Designing a minibinder against a DUF4240 domain-containing protein

The starting design is a 70-residue minibinder, modelled with its first and third helices and nearby loops against a largely helical face of the target, a DUF4240 domain-containing protein from unclassified Candidatus Omnitrophota.

Target sequence: MTEKEFWVFLSKSLARGRIPQLSGYRNSDDKLVDAAGAYFGGHSVLFEGHENLAKDIIVEIGELISIPDVTLRAKEAILMILAHHPSKEALWALTKYNKNPDKGLEYTAHFALQECEWWNE

Starting binder: HPLTLKETSEIVIEKLREVVAAAGGSIETEEEKEELREAAREYLREYGPKMSDKTVELLVHVVTHVVLNQ

Folding the sequences together gives this model.
């Protein structure tokens, strides 16, 4: 799956007439607070039935977060989806990404892993 | 219904705002700030799902920052 295909997939999965909130507010004064705000605001990408996504889709979008050319915006949305999917595939992707996350996504990746671990208990 | 990190943080922020209001509306000294952080830890453990110590400390920073800078 390419990044363009990911945005098409997400757009189709969201309810018609909804404009997805793809990023939250940013607070440039404190990077941790900024990341938390973005993570909490990112909930709007969680379409109905996100927890039931096919595991092959989870594997495909999990691979996108390791691609340097994929935008941080797309990675934020993917992290949100992975964080709320009860699968070992999502957990593995988040665990792997947290070993060497993109700069600027370190806190977001941590929050996503913490929530995914909880959903997999 | 399990709470998300967002929902947990919102609950704790409201509890901390009540603490600050009860203290007269300001937290100024480092001792007072550390007491607020300890209260945040206790509320996060009480209201939140099981979280790693690292996650708790990150959220302590976030929730106290929000309350102290409102």
């Amino acid at each position: 799956m390419t990044e363009k295909e990911f945005w098409v997939f997400l757009s189709k999965s969201l309810a018609r007439g909804r404009i997805p909130q793809l990023s939250g507010y940013r607070n440039s004064d404190d990077k941790l607070v900024d990341a938390a705000g973005a993570y909490f605001g990112g909930h709007s990408v969680l379409f109905e039935g996100h927890e039931n996504l096919a595991k092959d889709i989870i594997v495909e979008i999990g691979e996108l977060i390791s691609i340097p050319d994929v935008t941080l915006r797309a990675k934020e949305a993917i992290l949100m989806i992975l964080a709320h999917h009860p699968s070992k595939e999502a957990l593995w992707a988040l665990t792997k990404y947290n070993k060497n996350p993109d700069k600027g996504l370190e806190y977001t990746a941590h929050f996503a892993l913490q929530e995914c671990e909880w959903w997999n208990e | 219904h399990p709470l998300t990190l967002k929902e947990t943080s919102e609950i704790v922020i409201e509890k901390l705002r009540e603490v600050v209001a009860a203290a007269g509306g300001s937290i100024e000294t480092e001792e007072e700030k550390e007491e607020l952080r300890e209260a945040a830890r206790e509320y996060l453990r009480e209201y939140g799902p099981k979280m790693s110590d690292k996650t708790v400390e990150l959220l302590v920073h976030v929730v106290t920052h929000v309350v102290l800078n409102q």

The binder's helix 1 meets target F40, F111 and E115, while the loop before helix 3 reaches target Q114 and W118. Helix 3 runs from target H110 across L32 toward D30 and V33.

All structures and outcomes here are computed predictions, and none is a laboratory measurement. Each candidate swaps binder residues in the baseline, the best design so far, and is compared with it.

1. What do S9→E and H61→W do together? S9 rests against target F40, while H61 hydrogen-bonds to target D30 and packs against D30 and L32.

Result: Computed binding drops sharply, and no reliable pose emerges. A charge beside F40 or a bulkier ring beside D30 could be responsible, but the pair cannot tell us which.

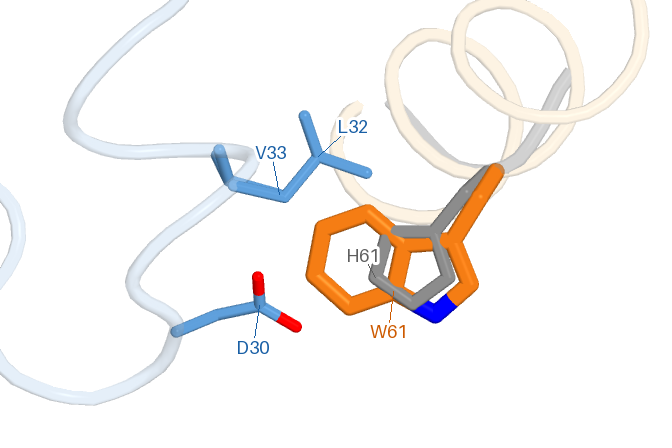
H61→W near target D30, L32 and V33, overlaid on the baseline pose, with the old side chain gray, the new one orange and target residues blue. Throughout, dashed lines are the polar contacts of just the one model drawn; only those that persist from model to model count as bonds in the text.

2. How does T4→S fare? T4 sits in the opening loop and only grazes target E115.

Result: The candidate is predicted to bind better and becomes the baseline. S4 brushes target E115 and W118. Losing a methyl group may let the loop settle more easily, though such faint contacts explain little.

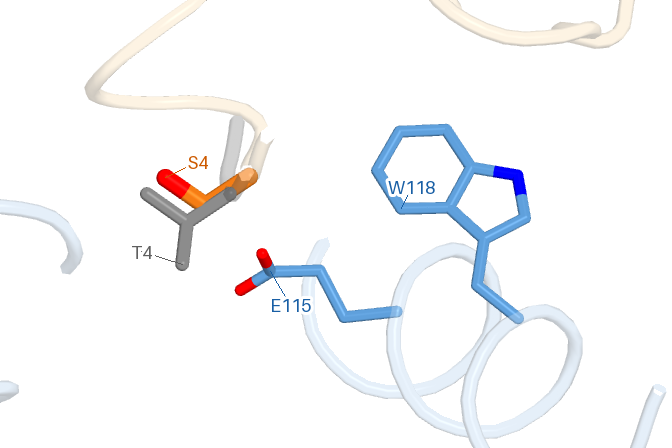
T4→S beside target E115 and W118.

3. What follows from L58→K with L59→M in helix 3? L58 nestles among target L32, Y107, H110 and F111, and L59 also touches F111.

Result: Predicted binding is far worse, with no dependable placement. Putting lysine's charge into a largely nonpolar patch is a plausible cause, although both swaps could contribute.

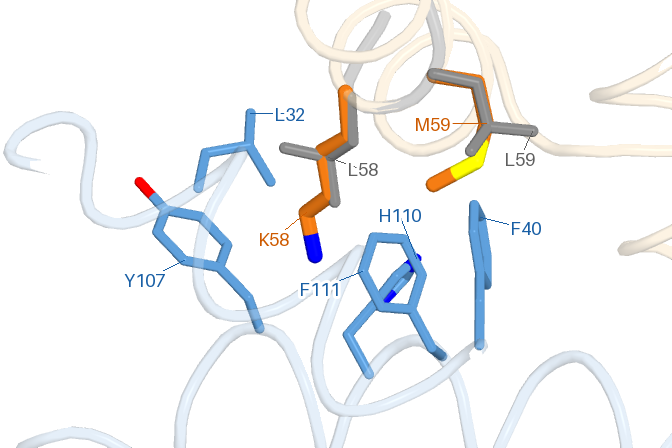
L58→K and L59→M overlaid on the baseline pose, with target L32, F40, Y107, H110 and F111.

4. What happens with V62→L? This helix 3 valine packs against target L32 and A36.

Result: Computed binding goes down. Leucine keeps A36 and reaches target V33 and F40 but loses L32, while binder L5 picks up F40. The shorter valine seems to fit this spot more neatly.

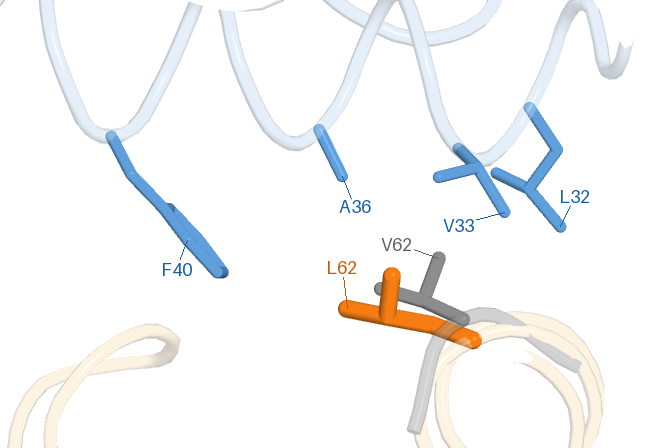
V62→L among target L32, V33, A36 and F40.

5. How do L5→I and K54→Y compare with the baseline? L5, in helix 1, lies against target F111, E115 and W118, and its backbone hydrogen-bonds to E115. K54, in helix 3, leans on target H110.

Result: The pair is predicted to bind much worse. Both positions keep their partners, I5 adds target F40, and binder K6 reaches target H43. However, binder S52 loses its backbone hydrogen bond to target Q114. That loss may matter, but cannot be assigned to either swap.

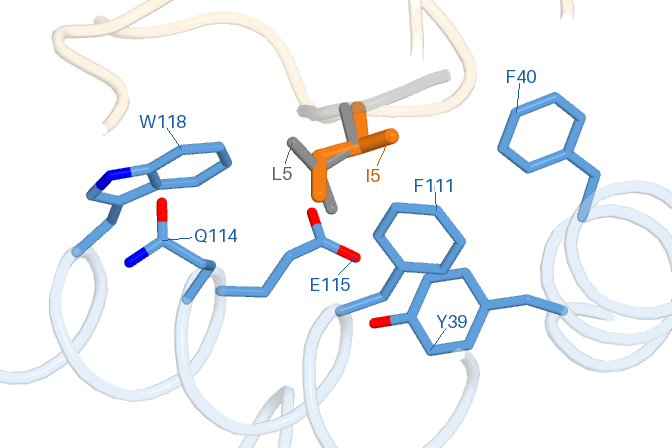
L5→I with target Y39, F40, F111, Q114, E115 and W118.

6. What about M51→T and S52→T, in the loop before helix 3? M51 rests on target W118, and the S52 backbone hydrogen-bonds to target Q114.

Result: Computed binding falls steeply, leaving the pose uncertain. Threonine branches close to the backbone, so either swap might distort this loop.

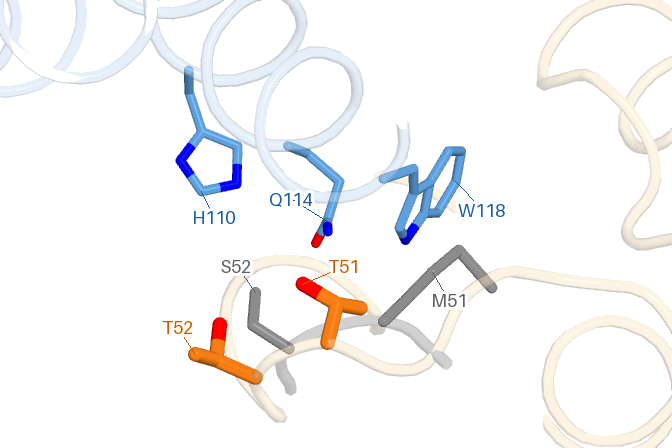
M51→T and S52→T overlaid on the baseline pose, near target H110, Q114 and W118.

7. What does H1→S do? The binder's first residue has no steady contact with the target in this baseline.

Result: The candidate is predicted to bind far worse and has no trustworthy pose. The contacts offer no explanation.

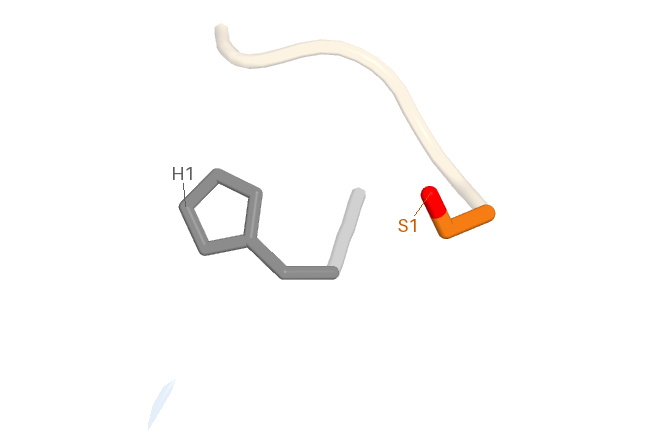
H1→S overlaid on the baseline pose, with no target residue close enough to draw.

8. How does M51→N fare alone? The loop methionine lies against target W118.

Result: Computed binding goes down a long way. The pose shifts, N51 finds no steady partner, and binder P49 also leaves W118. A short, polar amide is probably a poor substitute for methionine's flexible, nonpolar chain against an aromatic ring.

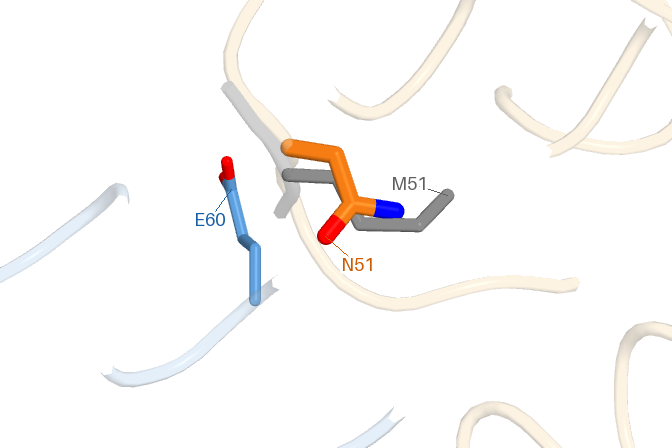
M51→N with target E60, the old binder overlaid on the new pose.

9. What comes of L5→F with K6→N in helix 1? L5 touches target F111, E115 and W118, and K6 lies against target F40.

Result: Predicted binding is much worse. F5 keeps F111 and the backbone bond to E115 but trades W118 for target Q114, while N6 stays on F40. Binder S52 gains a hydrogen bond to Q114, yet binder K50 loses its backbone bond to W118. A weaker hold on W118 may be the cost, though neither swap is isolated.

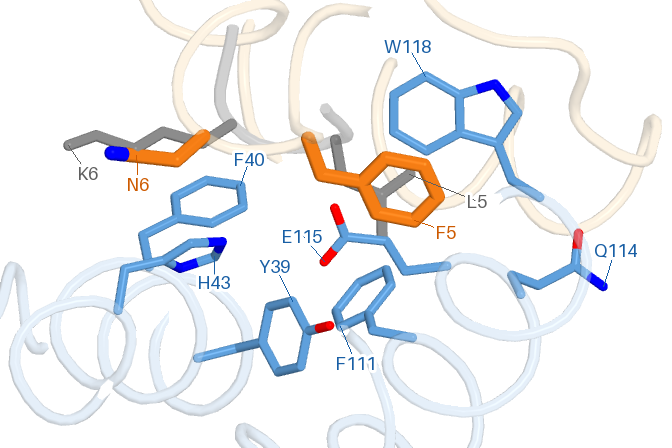
L5→F and K6→N with target Y39, F40, H43, F111, Q114, E115 and W118.

10. What happens with L5→G? Leucine packs against target F111, E115 and W118, with a backbone hydrogen bond to E115.

Result: Computed binding plunges, and no convincing pose remains. Glycine leaves no side chain to pack and may also loosen the helix.

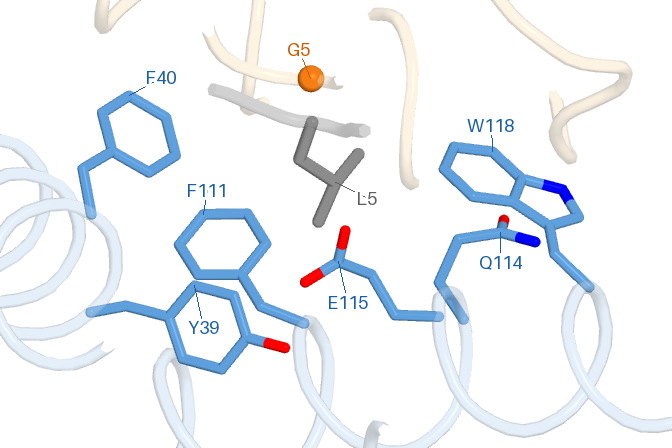
L5→G overlaid on the baseline pose, with target Y39, F40, F111, Q114, E115 and W118.

11. What does L58→K do by itself? L58 sits among target L32, Y107, H110 and F111.

Result: This candidate is predicted to bind far worse and cannot be placed reliably. The lysine swap is therefore damaging without L59→M, probably because sheltering a charge from water in this patch is costly.

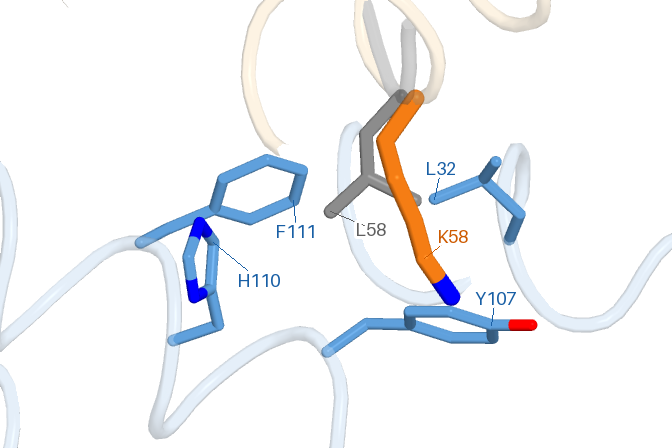
L58→K overlaid on the baseline pose, among target L32, Y107, H110 and F111.

12. How do K50→N and L59→K fare? The backbone of loop residue K50 hydrogen-bonds to target W118, and L59 packs against target F111.

Result: Computed binding goes down heavily, with no settled pose. A charge against F111 looks unfavorable, but a change in the loop's shape could also contribute.

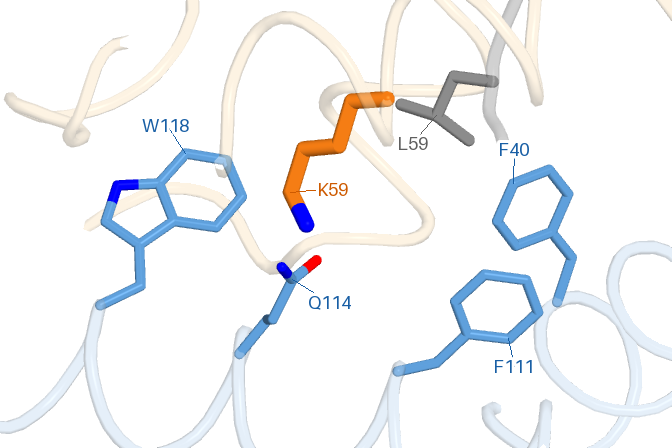
L59→K with target F40, F111, Q114 and W118.

13. What about L5→Y? The leucine spans target F111, E115 and W118 and bonds to E115 through its backbone.

Result: Tyrosine is predicted to bind much worse. It keeps F111 and E115, including the bond, but exchanges W118 for target Q114. Binder K50 and M51 also lose W118, despite new contacts from binder K6 to target H43 and from binder S52 to Q114. As with phenylalanine, a large ring may disturb the packing around W118.

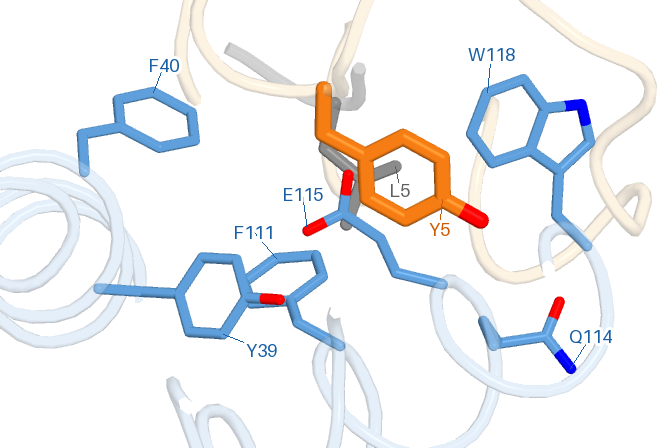
L5→Y with target Y39, F40, F111, Q114, E115 and W118.

14. What do L5→N and K54→V do together? L5 contacts target F111, E115 and W118, while K54 rests on target H110.

Result: Predicted binding is far worse, and the placement is unclear. Polar asparagine probably suits this aromatic neighborhood poorly, but the valine's share is unknown.

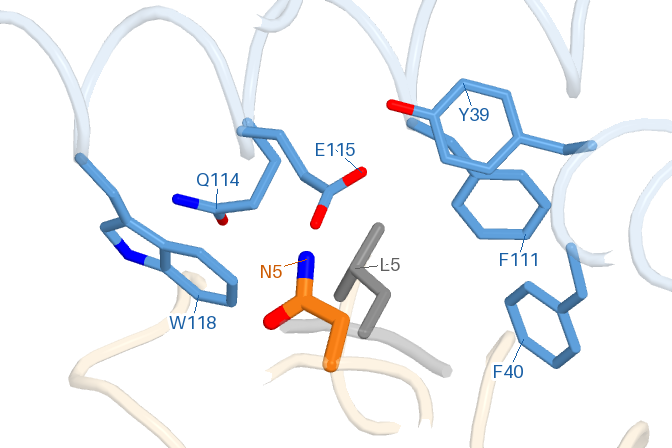
L5→N overlaid on the baseline pose, with target Y39, F40, F111, Q114, E115 and W118.

15. How does L3→I with K6→E fare? L3, in the opening loop, just brushes target W118, and K6 packs against target F40.

Result: Computed binding goes up, and both swaps join S4 in the baseline. I3 still grazes W118 and E6 still rests on F40, so the contacts do not explain the gain. The altered loop side chain, the reversed charge or both may help.

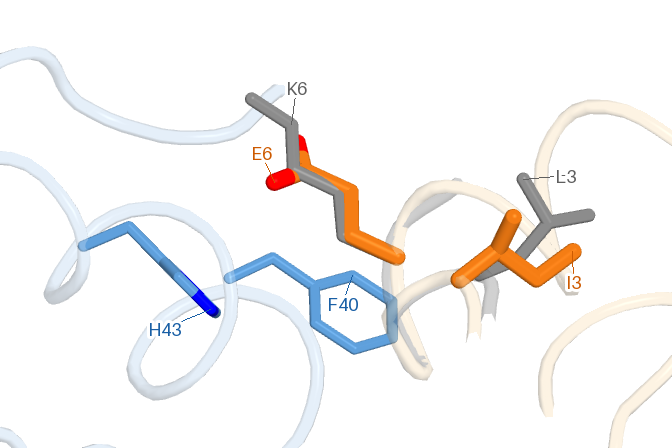
K6→E and L3→I with target F40 and H43.

16. What follows from S52→L? This loop serine hydrogen-bonds to target Q114 through its backbone.

Result: The candidate is predicted to bind far worse, with no credible pose. Leucine has the same backbone atoms, so its side chain presumably disrupts the arrangement that permits the bond.

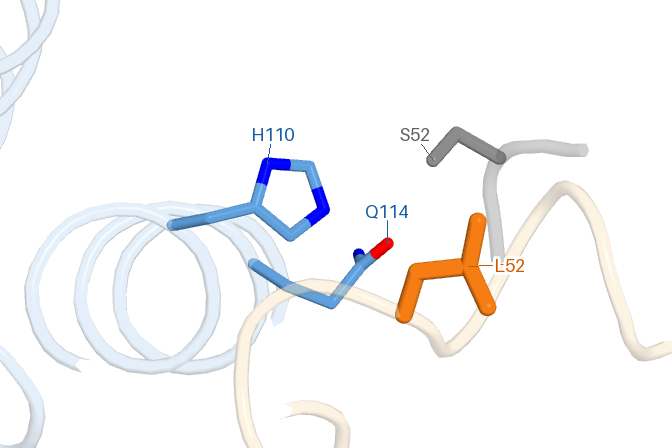
S52→L overlaid on the baseline pose, near target H110 and Q114.

17. And what does S52→A do? It removes only the hydroxyl from the serine whose backbone bonds to target Q114.

Result: Computed binding drops steeply. The pose shifts, and A52 has no steady target contact. Bulk alone cannot explain the losses at this position. Serine's small side chain and hydroxyl may together shape the turn into helix 3, a job that alanine, leucine and even branched threonine might do less well.

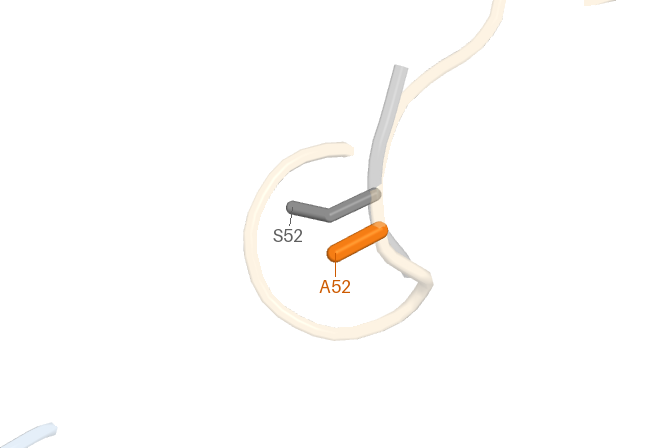
S52→A with the old binder overlaid on the new pose and no target residue close enough to draw.

18. How does E10→I fare? E10 lies in helix 1 without a steady target contact.

Result: Predicted binding is worse. I10 finds no steady partner either, so any reason is indirect; isoleucine may suit the helix surface less well.

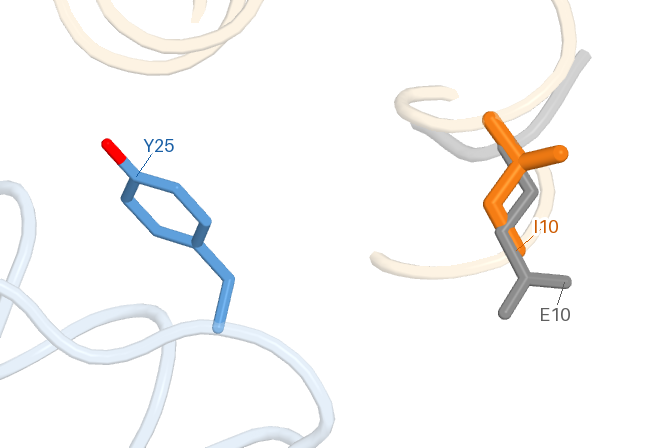
E10→I with target Y25.

19. What do P2→M and S4→K do in the opening loop? P2 packs against target W118, while S4 skims target E115 and W118.

Result: Computed binding stays about the same, and the baseline is kept. M2 has no steady contact, but K4 packs on W118 and makes a backbone hydrogen bond to E115. Binder I3 also reaches target Y39, F40 and H84. The gains and the loss may roughly cancel.

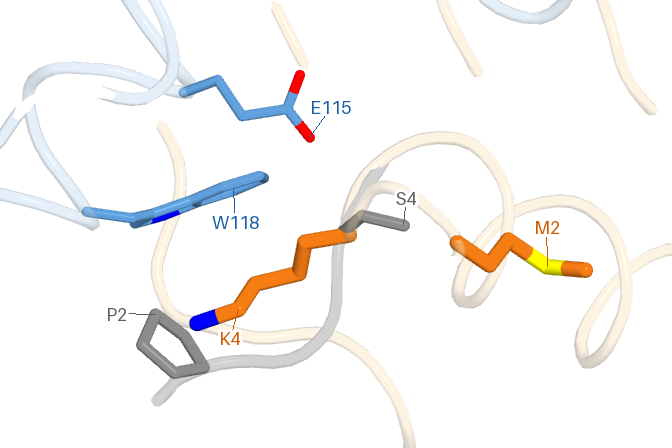
S4→K and P2→M near target E115 and W118.

The best design overall is candidate 15, carrying L3→I, T4→S and K6→E. It has a confidently modelled interface and is predicted to bind far better than the start.

Final binder: HPISLEETSEIVIEKLREVVAAAGGSIETEEEKEELREAAREYLREYGPKMSDKTVELLVHVVTHVVLNQ

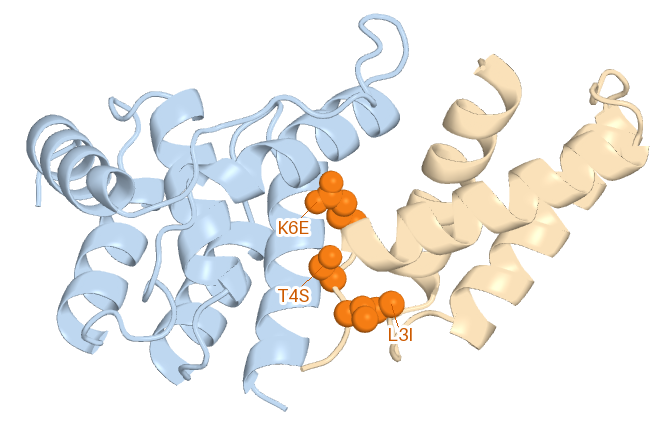
The whole final complex, with the target pale blue, the binder pale orange and the side chains that differ from the start as orange spheres.

What does this target want from a binder? The predictions favor nonpolar side chains of well-matched size: leucine at binder position 5 against target F111, E115 and W118, leucine at 58 among target L32, Y107, H110 and F111, methionine at 51 on target W118, and valine at 62 against target L32 and A36.

They also favor serine at 52. Its backbone bond to target Q114 belongs to a modelled network that includes binder L5 to target E115, binder K50 to target W118, binder T55 to target H110 and Q114, and binder H61 to target D30, though these bonds are not tested individually. Near the binder's start, the predictions favor keeping H1 and using S4, with I3 and E6 as a pair.

The swaps to avoid, on predicted binding, are lysine at 58, glycine or tyrosine at 5, asparagine at 51, alanine or leucine at 52, and, less severely, leucine at 62 or isoleucine at 10. Extra contacts alone do not make a better candidate; the predictions generally favor preserving the fit around target F111, Q114 and W118.